# A nanobody against the lineage-specific thermal regulator protein

The target is the lineage-specific thermal regulator protein, or possibly one domain of it: MPPSGDAPRVDVLPGTLEIIVLRVLATMGAQHAYGVAARIEQAADDAIRLNQGTLYPALVRLEQKGWIKGTWQTTENNREAKYYAITKAGTRGLAEQSEWWQRSAALVNRLLTDDAQ

The starting nanobody is: QVQLVESGGGLVQAGGTLKLSCAASGSISSFGIMAWYRQAPGKQRELVASILADGDTKYADSVKGRFTISKDNAENTLYLRMNSLKPEDTAVYYCKATEYGDDGNYDYWGQGTQVTVSS

The predicted pose of the binder on its target:
Amino acid sequence: MPPSGDAPRVDVLPGTLEIIVLRVLATMGAQHAYGVAARIEQAADDAIRLNQGTLYPALVRLEQKGWIKGTWQTTENNREAKYYAITKAGTRGLAEQSEWWQRSAALVNRLLTDDAQ
Amino acid sequence: QVQLVESGGGLVQAGGTLKLSCAASGSISSFGIMAWYRQAPGKQRELVASILADGDTKYADSVKGRFTISKDNAENTLYLRMNSLKPEDTAVYYCKATEYGDDGNYDYWGQGTQVTVSS
């Protein structure tokens, strides 16, 4: 039974999940999908909940771009899991997308606050 | 279904130390994240600390440097060591664990343990 007063959930903005996944993999090293989801939820203080239906399409797109690489490994629980690692191309893509996002977010914030007169 | 049971709460003077335990009825190695929350009367529940399956931790600013979250997979137990306790730390402390699965994610909560810090 969860405690009362949970903070509102925040949806991940369209097109940003791939950047967030790359950042997680760059920071933590190789992870399976559940580890990526758990890290995102930890970083967001439980404001974001991710499941496989949201996360797997992003992983597929990143792998198709060659920005991450998946390999099958046996986990600590003797289960098979696909682990994803960021590639050199993914590291370059993350840097470019992060810079673009920072400029875009600054522009939007300016337009929503003082410059919207 | 996994049950979580907290223990180790009690009354302590300011500056004191407590160690909370959260015993699971099954393996904790399958949880992607475990956490301690607390709720004081009349306030919203707040995250105190969390730990990922791989051991990475995160703390609320109000407890950094004073509290330590840890777990023992062999004993299926999550811990919170609380040093330098303040009256503001008085709350019911809850254990939470999240299991990620193909058919959805499942949250498990304990019933809580009271921590009271007197001035």

The site combines a helical face of the target, from Tyr34 to Ala43, with a loop bearing Asp45, Asp46 and Arg49. Every structure and every effect on binding here is computed, not measured. Numbering runs sequentially along each chain, without an antibody scheme. Replacements are always in the binder, and each mutant is built on, and compared with, the best design so far.

## The CDR loops on the helical face

In CDR3, Tyr100 packs against the target's Tyr34, Ala37, Ala38 and Glu41, and hydrogen-bonds to Glu41. Which way does Tyr100→Val move binding? Steeply downward, in the prediction. The mutant cannot be placed with confidence, probably because valine lacks both the ring's reach and its hydroxyl.

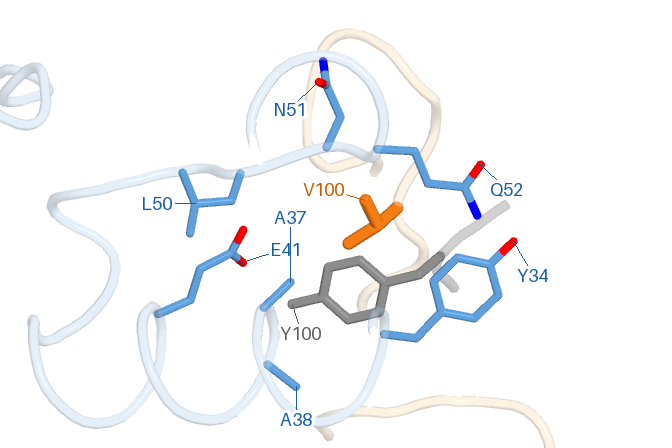
Tyr100→Val on the earlier pose near target Tyr34, Ala37, Ala38 and Glu41, with the old side chain gray, the new one orange and the target's residues blue. Each close-up shows one of several predicted models, with close polar atoms joined by dashes; some don't hold up in repeat predictions, and the text doesn't count them.

Asp56 in CDR2 packs on and forms a salt bridge with the target's Arg39, while its backbone bonds to Gln42. Does Asp56→Met raise, lower or preserve binding? It raises predicted binding, and we keep it. Methionine retains the backbone bond and packs on both Arg39 and Met28 of the target. The added nonpolar contact apparently outweighs losing the salt bridge and a hydrogen bond from binder Ser29 to target Asn77.

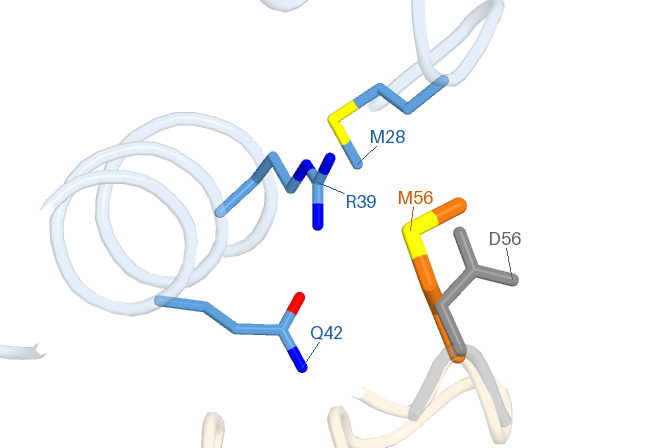
Asp56→Met with target Met28, Arg39 and Gln42.

Gly32 in CDR1 only grazes the target's Ala38. Does Gly32→Phe damage binding? It does, severely, according to the model, which finds no reliable pose. There may be too little room for a rigid ring.

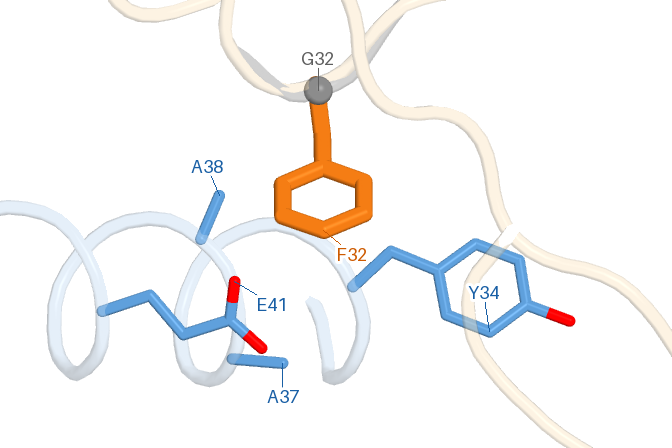
Gly32→Phe on the earlier pose, beside target Tyr34 and Ala38.

Gly101 and Asp102 of CDR3 lightly touch the target's Gln52 and Tyr56, respectively. Is Gly101→Val + Asp102→Met expected to increase affinity? No, a large decrease is expected. No convincing complex emerges, and we cannot tell which replacement is responsible.

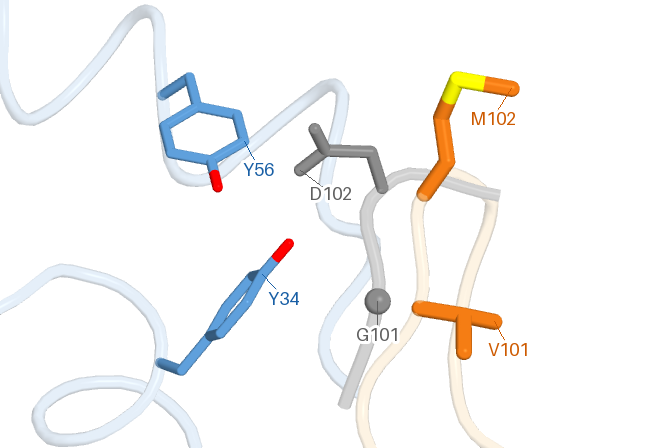
Gly101→Val + Asp102→Met on the earlier pose, near target Tyr34 and Tyr56.

Leu52 in CDR2 rests on the target's Ala38, Arg39 and Gln42. If we introduce Leu52→Ala, should the binder improve? No, expect a decline. The pose changes, and alanine just brushes Arg39 and Gln42, seemingly too short to fill leucine's place.

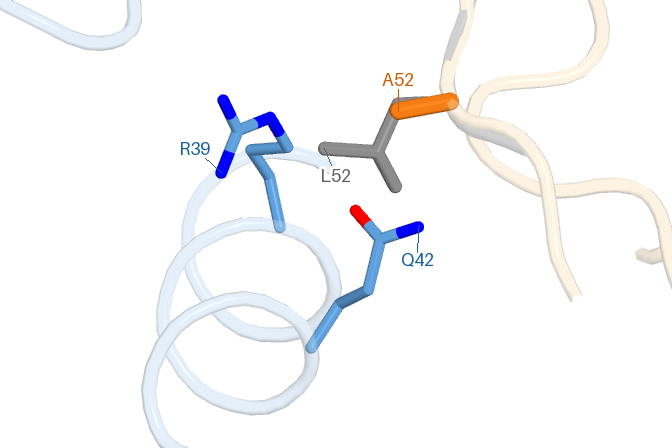
Leu52→Ala with target Arg39 and Gln42, the old binder laid onto the new pose.

Return to Gly32, at the edge of the target's Ala38. Does Gly32→Asn make the association less stable? No, the modelled association becomes more stable, and Asn32 stays. It touches the target's Tyr34 and Ala38 only faintly. Meanwhile the binder's Lys58 loses a bond to the Gln42 backbone, Tyr100 its packing on Glu41, and Trp109 its packing on Pro2. The contacts do not explain this gain.

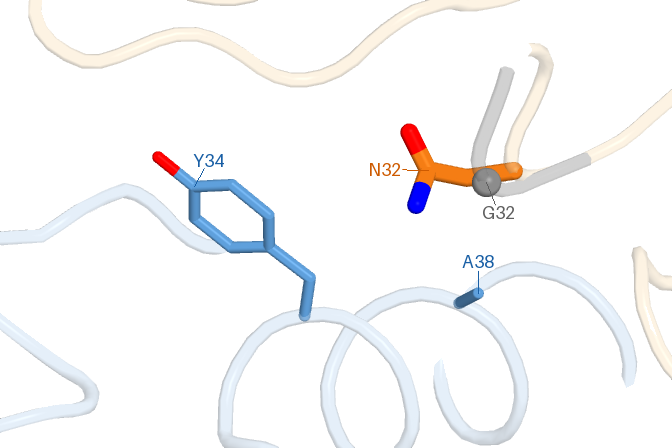
Gly32→Asn beside target Tyr34 and Ala38.

Asp54 in CDR2 skims the target's Met28 and Gln31, and Asp102 now hydrogen-bonds to its Tyr34. In which direction does Asp54→Gly + Asp102→Asn take binding? Predicted binding deteriorates. Gly54 has no lasting target contact, but Asn102 keeps the bond, and the binder's Gln44 and Asn105 gain contacts with the target's Gly5 and Leu50 backbone. Neither the cause nor the responsible replacement is clear.

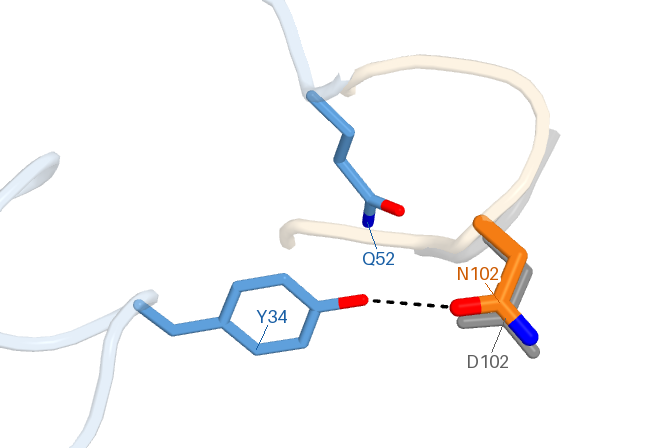
Asp102→Asn near target Tyr34 and Gln52.

Now take Asp102 alone, with its bond to the target's Tyr34. Does Asp102→Ser raise, lower or preserve binding? It sharply lowers computed binding, leaving no trustworthy pose. Serine may support the loop's shape less well, though that is only an inference.

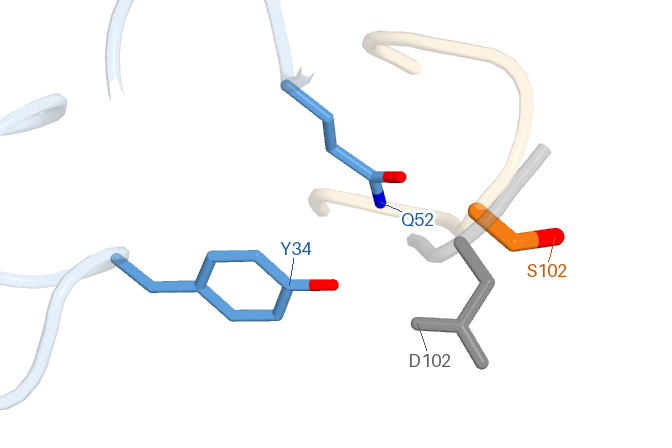
Asp102→Ser on the earlier pose, near target Tyr34 and Gln52.

Tyr100 still covers the target's Tyr34, Ala37 and Ala38 and bonds to Glu41. Does Tyr100→Asn harm binding? It does; predicted binding suffers badly, and the placement is uncertain. Neither a small nonpolar nor a small polar residue has served, suggesting that this patch needs the broad ring.

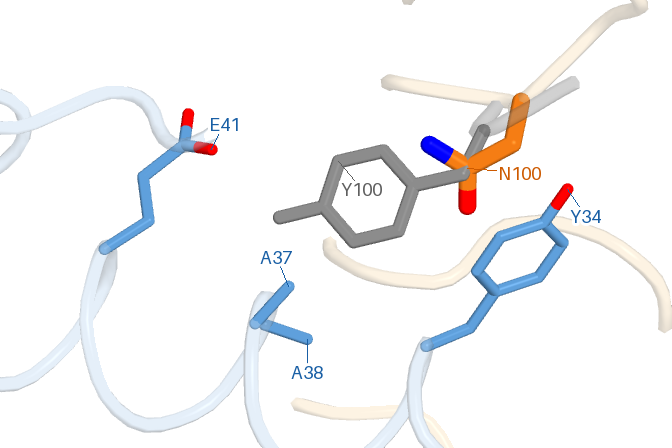
Tyr100→Asn on the earlier pose, facing target Tyr34, Ala37, Ala38 and Glu41.

Leu52 remains against the target's Ala38, Arg39 and Gln42. Is Leu52→Phe expected to increase affinity? No, a steep drop is expected, with no dependable pose. If alanine underfills this space, phenylalanine probably overfills it.

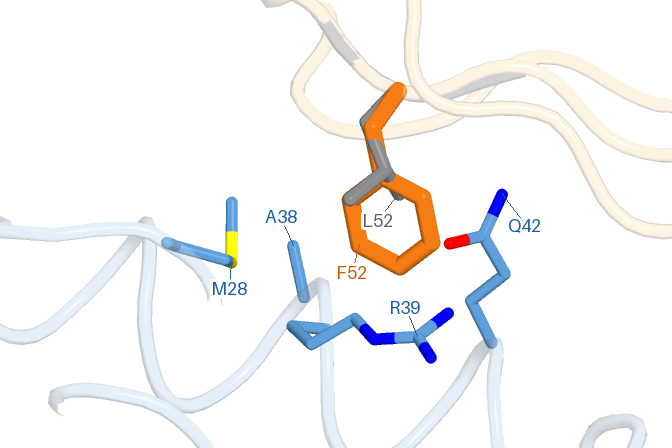
Leu52→Phe on the earlier pose, among target Met28, Ala38, Arg39 and Gln42.

## Around the target's Glu41, Gln42 and Tyr34

Ile33 in CDR1 packs on the target's Ala38 and Glu41, while Ser50 in CDR2 bonds to Gln42 through both backbone and side chain. With Ile33→Leu + Ser50→Thr, should we expect a better binder? Yes, improvement is expected, and both are carried forward. Leu33 gives up Ala38 but holds Glu41. Thr50 trades the backbone bond for packing on Gln42, and the binder's Lys96 gains a salt bridge to Glu41. The new packing and charge pairing may explain the gain, but neither replacement can take the credit alone.

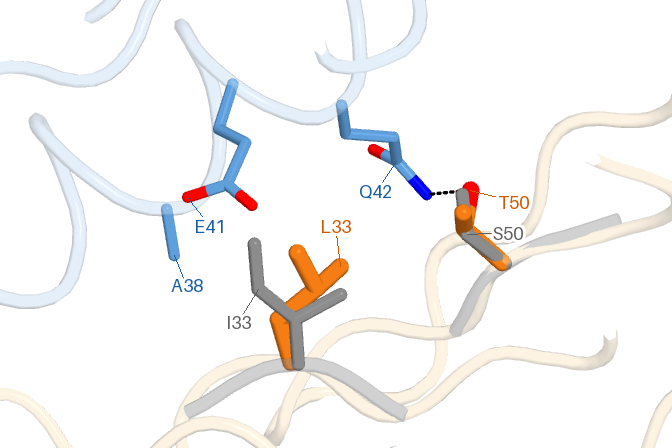
Ile33→Leu + Ser50→Thr with target Ala38, Glu41 and Gln42.

Asp102 now bonds to the target's Tyr34 through its backbone as well as its side chain. Does Asp102→Pro destabilize the association? No, predicted stability is about the same, and we retain aspartate. Proline merely brushes the target's Tyr34 and Gln52, so those bonds are not indispensable. Perhaps its rigidity supports the loop in a way serine cannot.

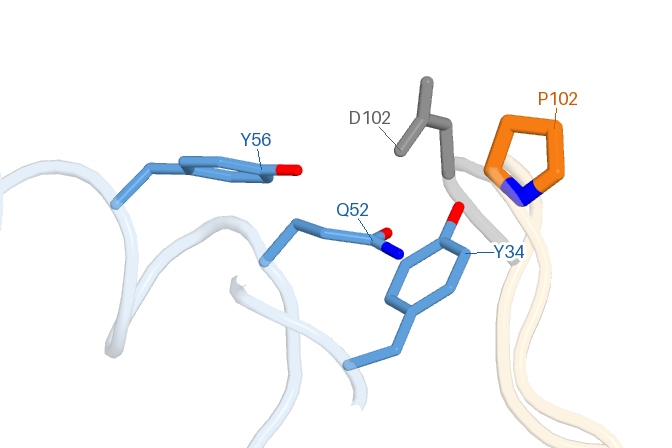
Asp102→Pro near target Tyr34, Gln52 and Tyr56.

## The Arg49 loop and the neighboring helix

Asn105 in CDR3 packs on the target's Arg49 and hydrogen-bonds to Gln52 and the Leu50 backbone. Which way does Asn105→Tyr shift binding? Upward, in the model, so Tyr105 joins the best design so far. Both bonds go, but the ring packs on Arg49, and the binder's Leu33 gains contact with Gln42. Aromatic rings pair well with arginine's flat, charged end, which may account for the gain.

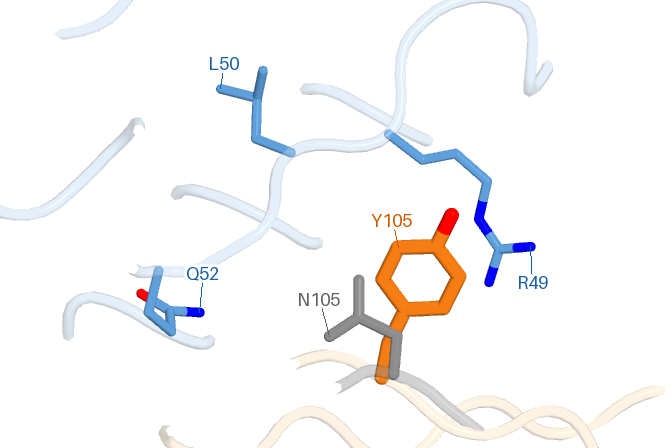
Asn105→Tyr with target Arg49, Leu50 and Gln52.

Leu33 thus sits against both Glu41 and Gln42 of the target. Does Leu33→Met raise, lower or preserve binding? It greatly lowers predicted binding. Methionine holds only Gln42, and the salt bridge from the binder's Lys96 to Glu41 disappears. A branched side chain may sit against Glu41 better than a flexible one.

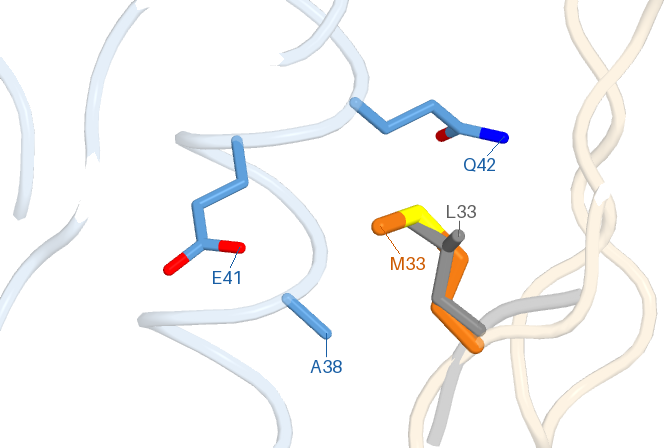
Leu33→Met with target Ala38, Glu41 and Gln42.

Gly101 lies in light contact with the target's Tyr34 and Gln52. Does Gly101→Thr damage binding? It doesn't; computed binding holds about steady, and glycine stays. Threonine makes the same faint contacts, so there seems to be room here but little to gain from it.

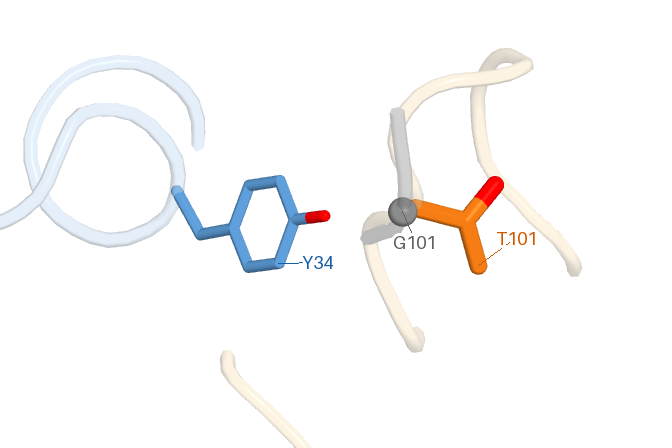
Gly101→Thr beside target Tyr34.

Leu52 now packs on the target's Met28 as well as Ala38, Arg39 and Gln42, and Asp107 in CDR3 forms a salt bridge with Arg49. Is Leu52→Thr + Asp107→Met expected to increase affinity? No, a large decrease is expected, and the model cannot settle on a pose. Reduced packing, the lost charge or both could be responsible.

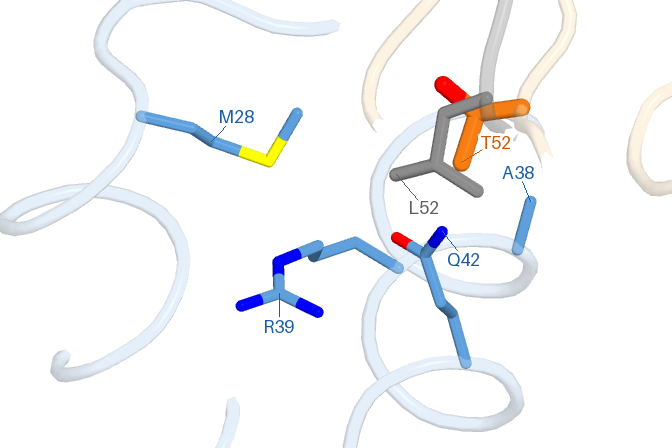
Leu52→Thr on the earlier pose, among target Met28, Ala38, Arg39 and Gln42.

Consider Leu52 by itself, in that same cradle. If we introduce Leu52→Gln, should the binder improve? No, expect a major decline, again without a credible pose. Glutamine is similar in size but polar, so nonpolar character probably matters along with fit.

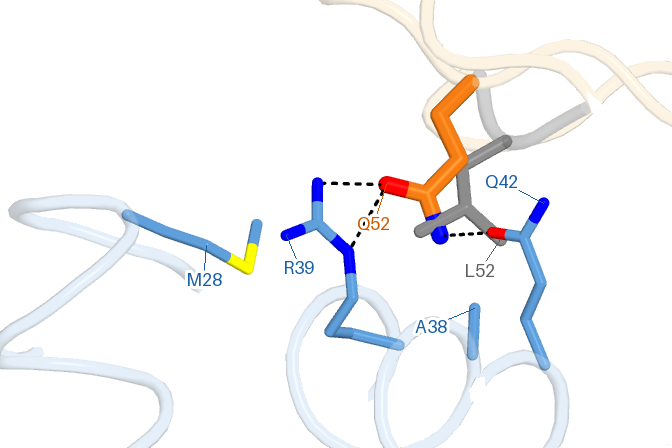
Leu52→Gln on the earlier pose, facing target Met28, Ala38, Arg39 and Gln42.

## The whole interface

The best design overall carries Gly32→Asn + Ile33→Leu + Ser50→Thr + Asp56→Met + Asn105→Tyr. It is predicted to bind far better than the start, with a confidently modelled interface.

Its sequence is: QVQLVESGGGLVQAGGTLKLSCAASGSISSFNLMAWYRQAPGKQRELVATILADGMTKYADSVKGRFTISKDNAENTLYLRMNSLKPEDTAVYYCKATEYGDDGYYDYWGQGTQVTVSS

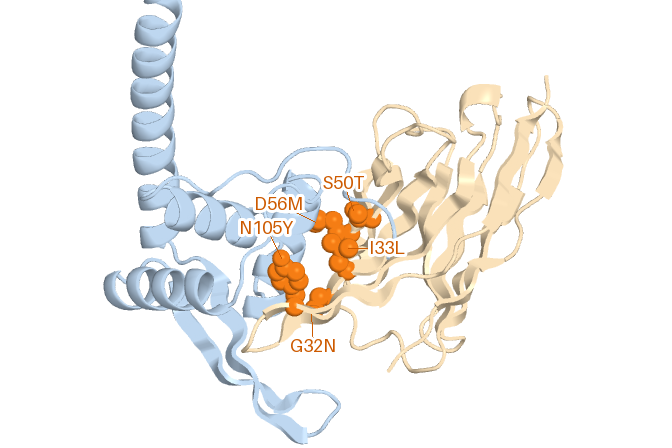
The final complex, with the target pale blue, the binder pale orange and the side chains that differ from the start as orange spheres.

What does this target want? The predictions favor well-fitted packing on its helical face: tyrosine at binder position 100 over Tyr34, Ala37 and Ala38, leucine at 52 among Met28, Ala38, Arg39 and Gln42, and methionine at 56 against Met28 and Arg39. They also favor Leu33 together with Thr50 at the target's Glu41 and Gln42, tyrosine at 105 against its Arg49, and asparagine at 32.

Charge pairs accompany this packing: binder Lys58 with target Asp45, Lys96 with Glu41 and Asp46, and Asp107 with Arg49, though none is tested alone. Binder position 101 accepts glycine or threonine, and 102 aspartate or proline. The predictions argue against small residues at 100, smaller, bulkier or polar ones at 52, phenylalanine at 32, methionine at 33 and serine at 102.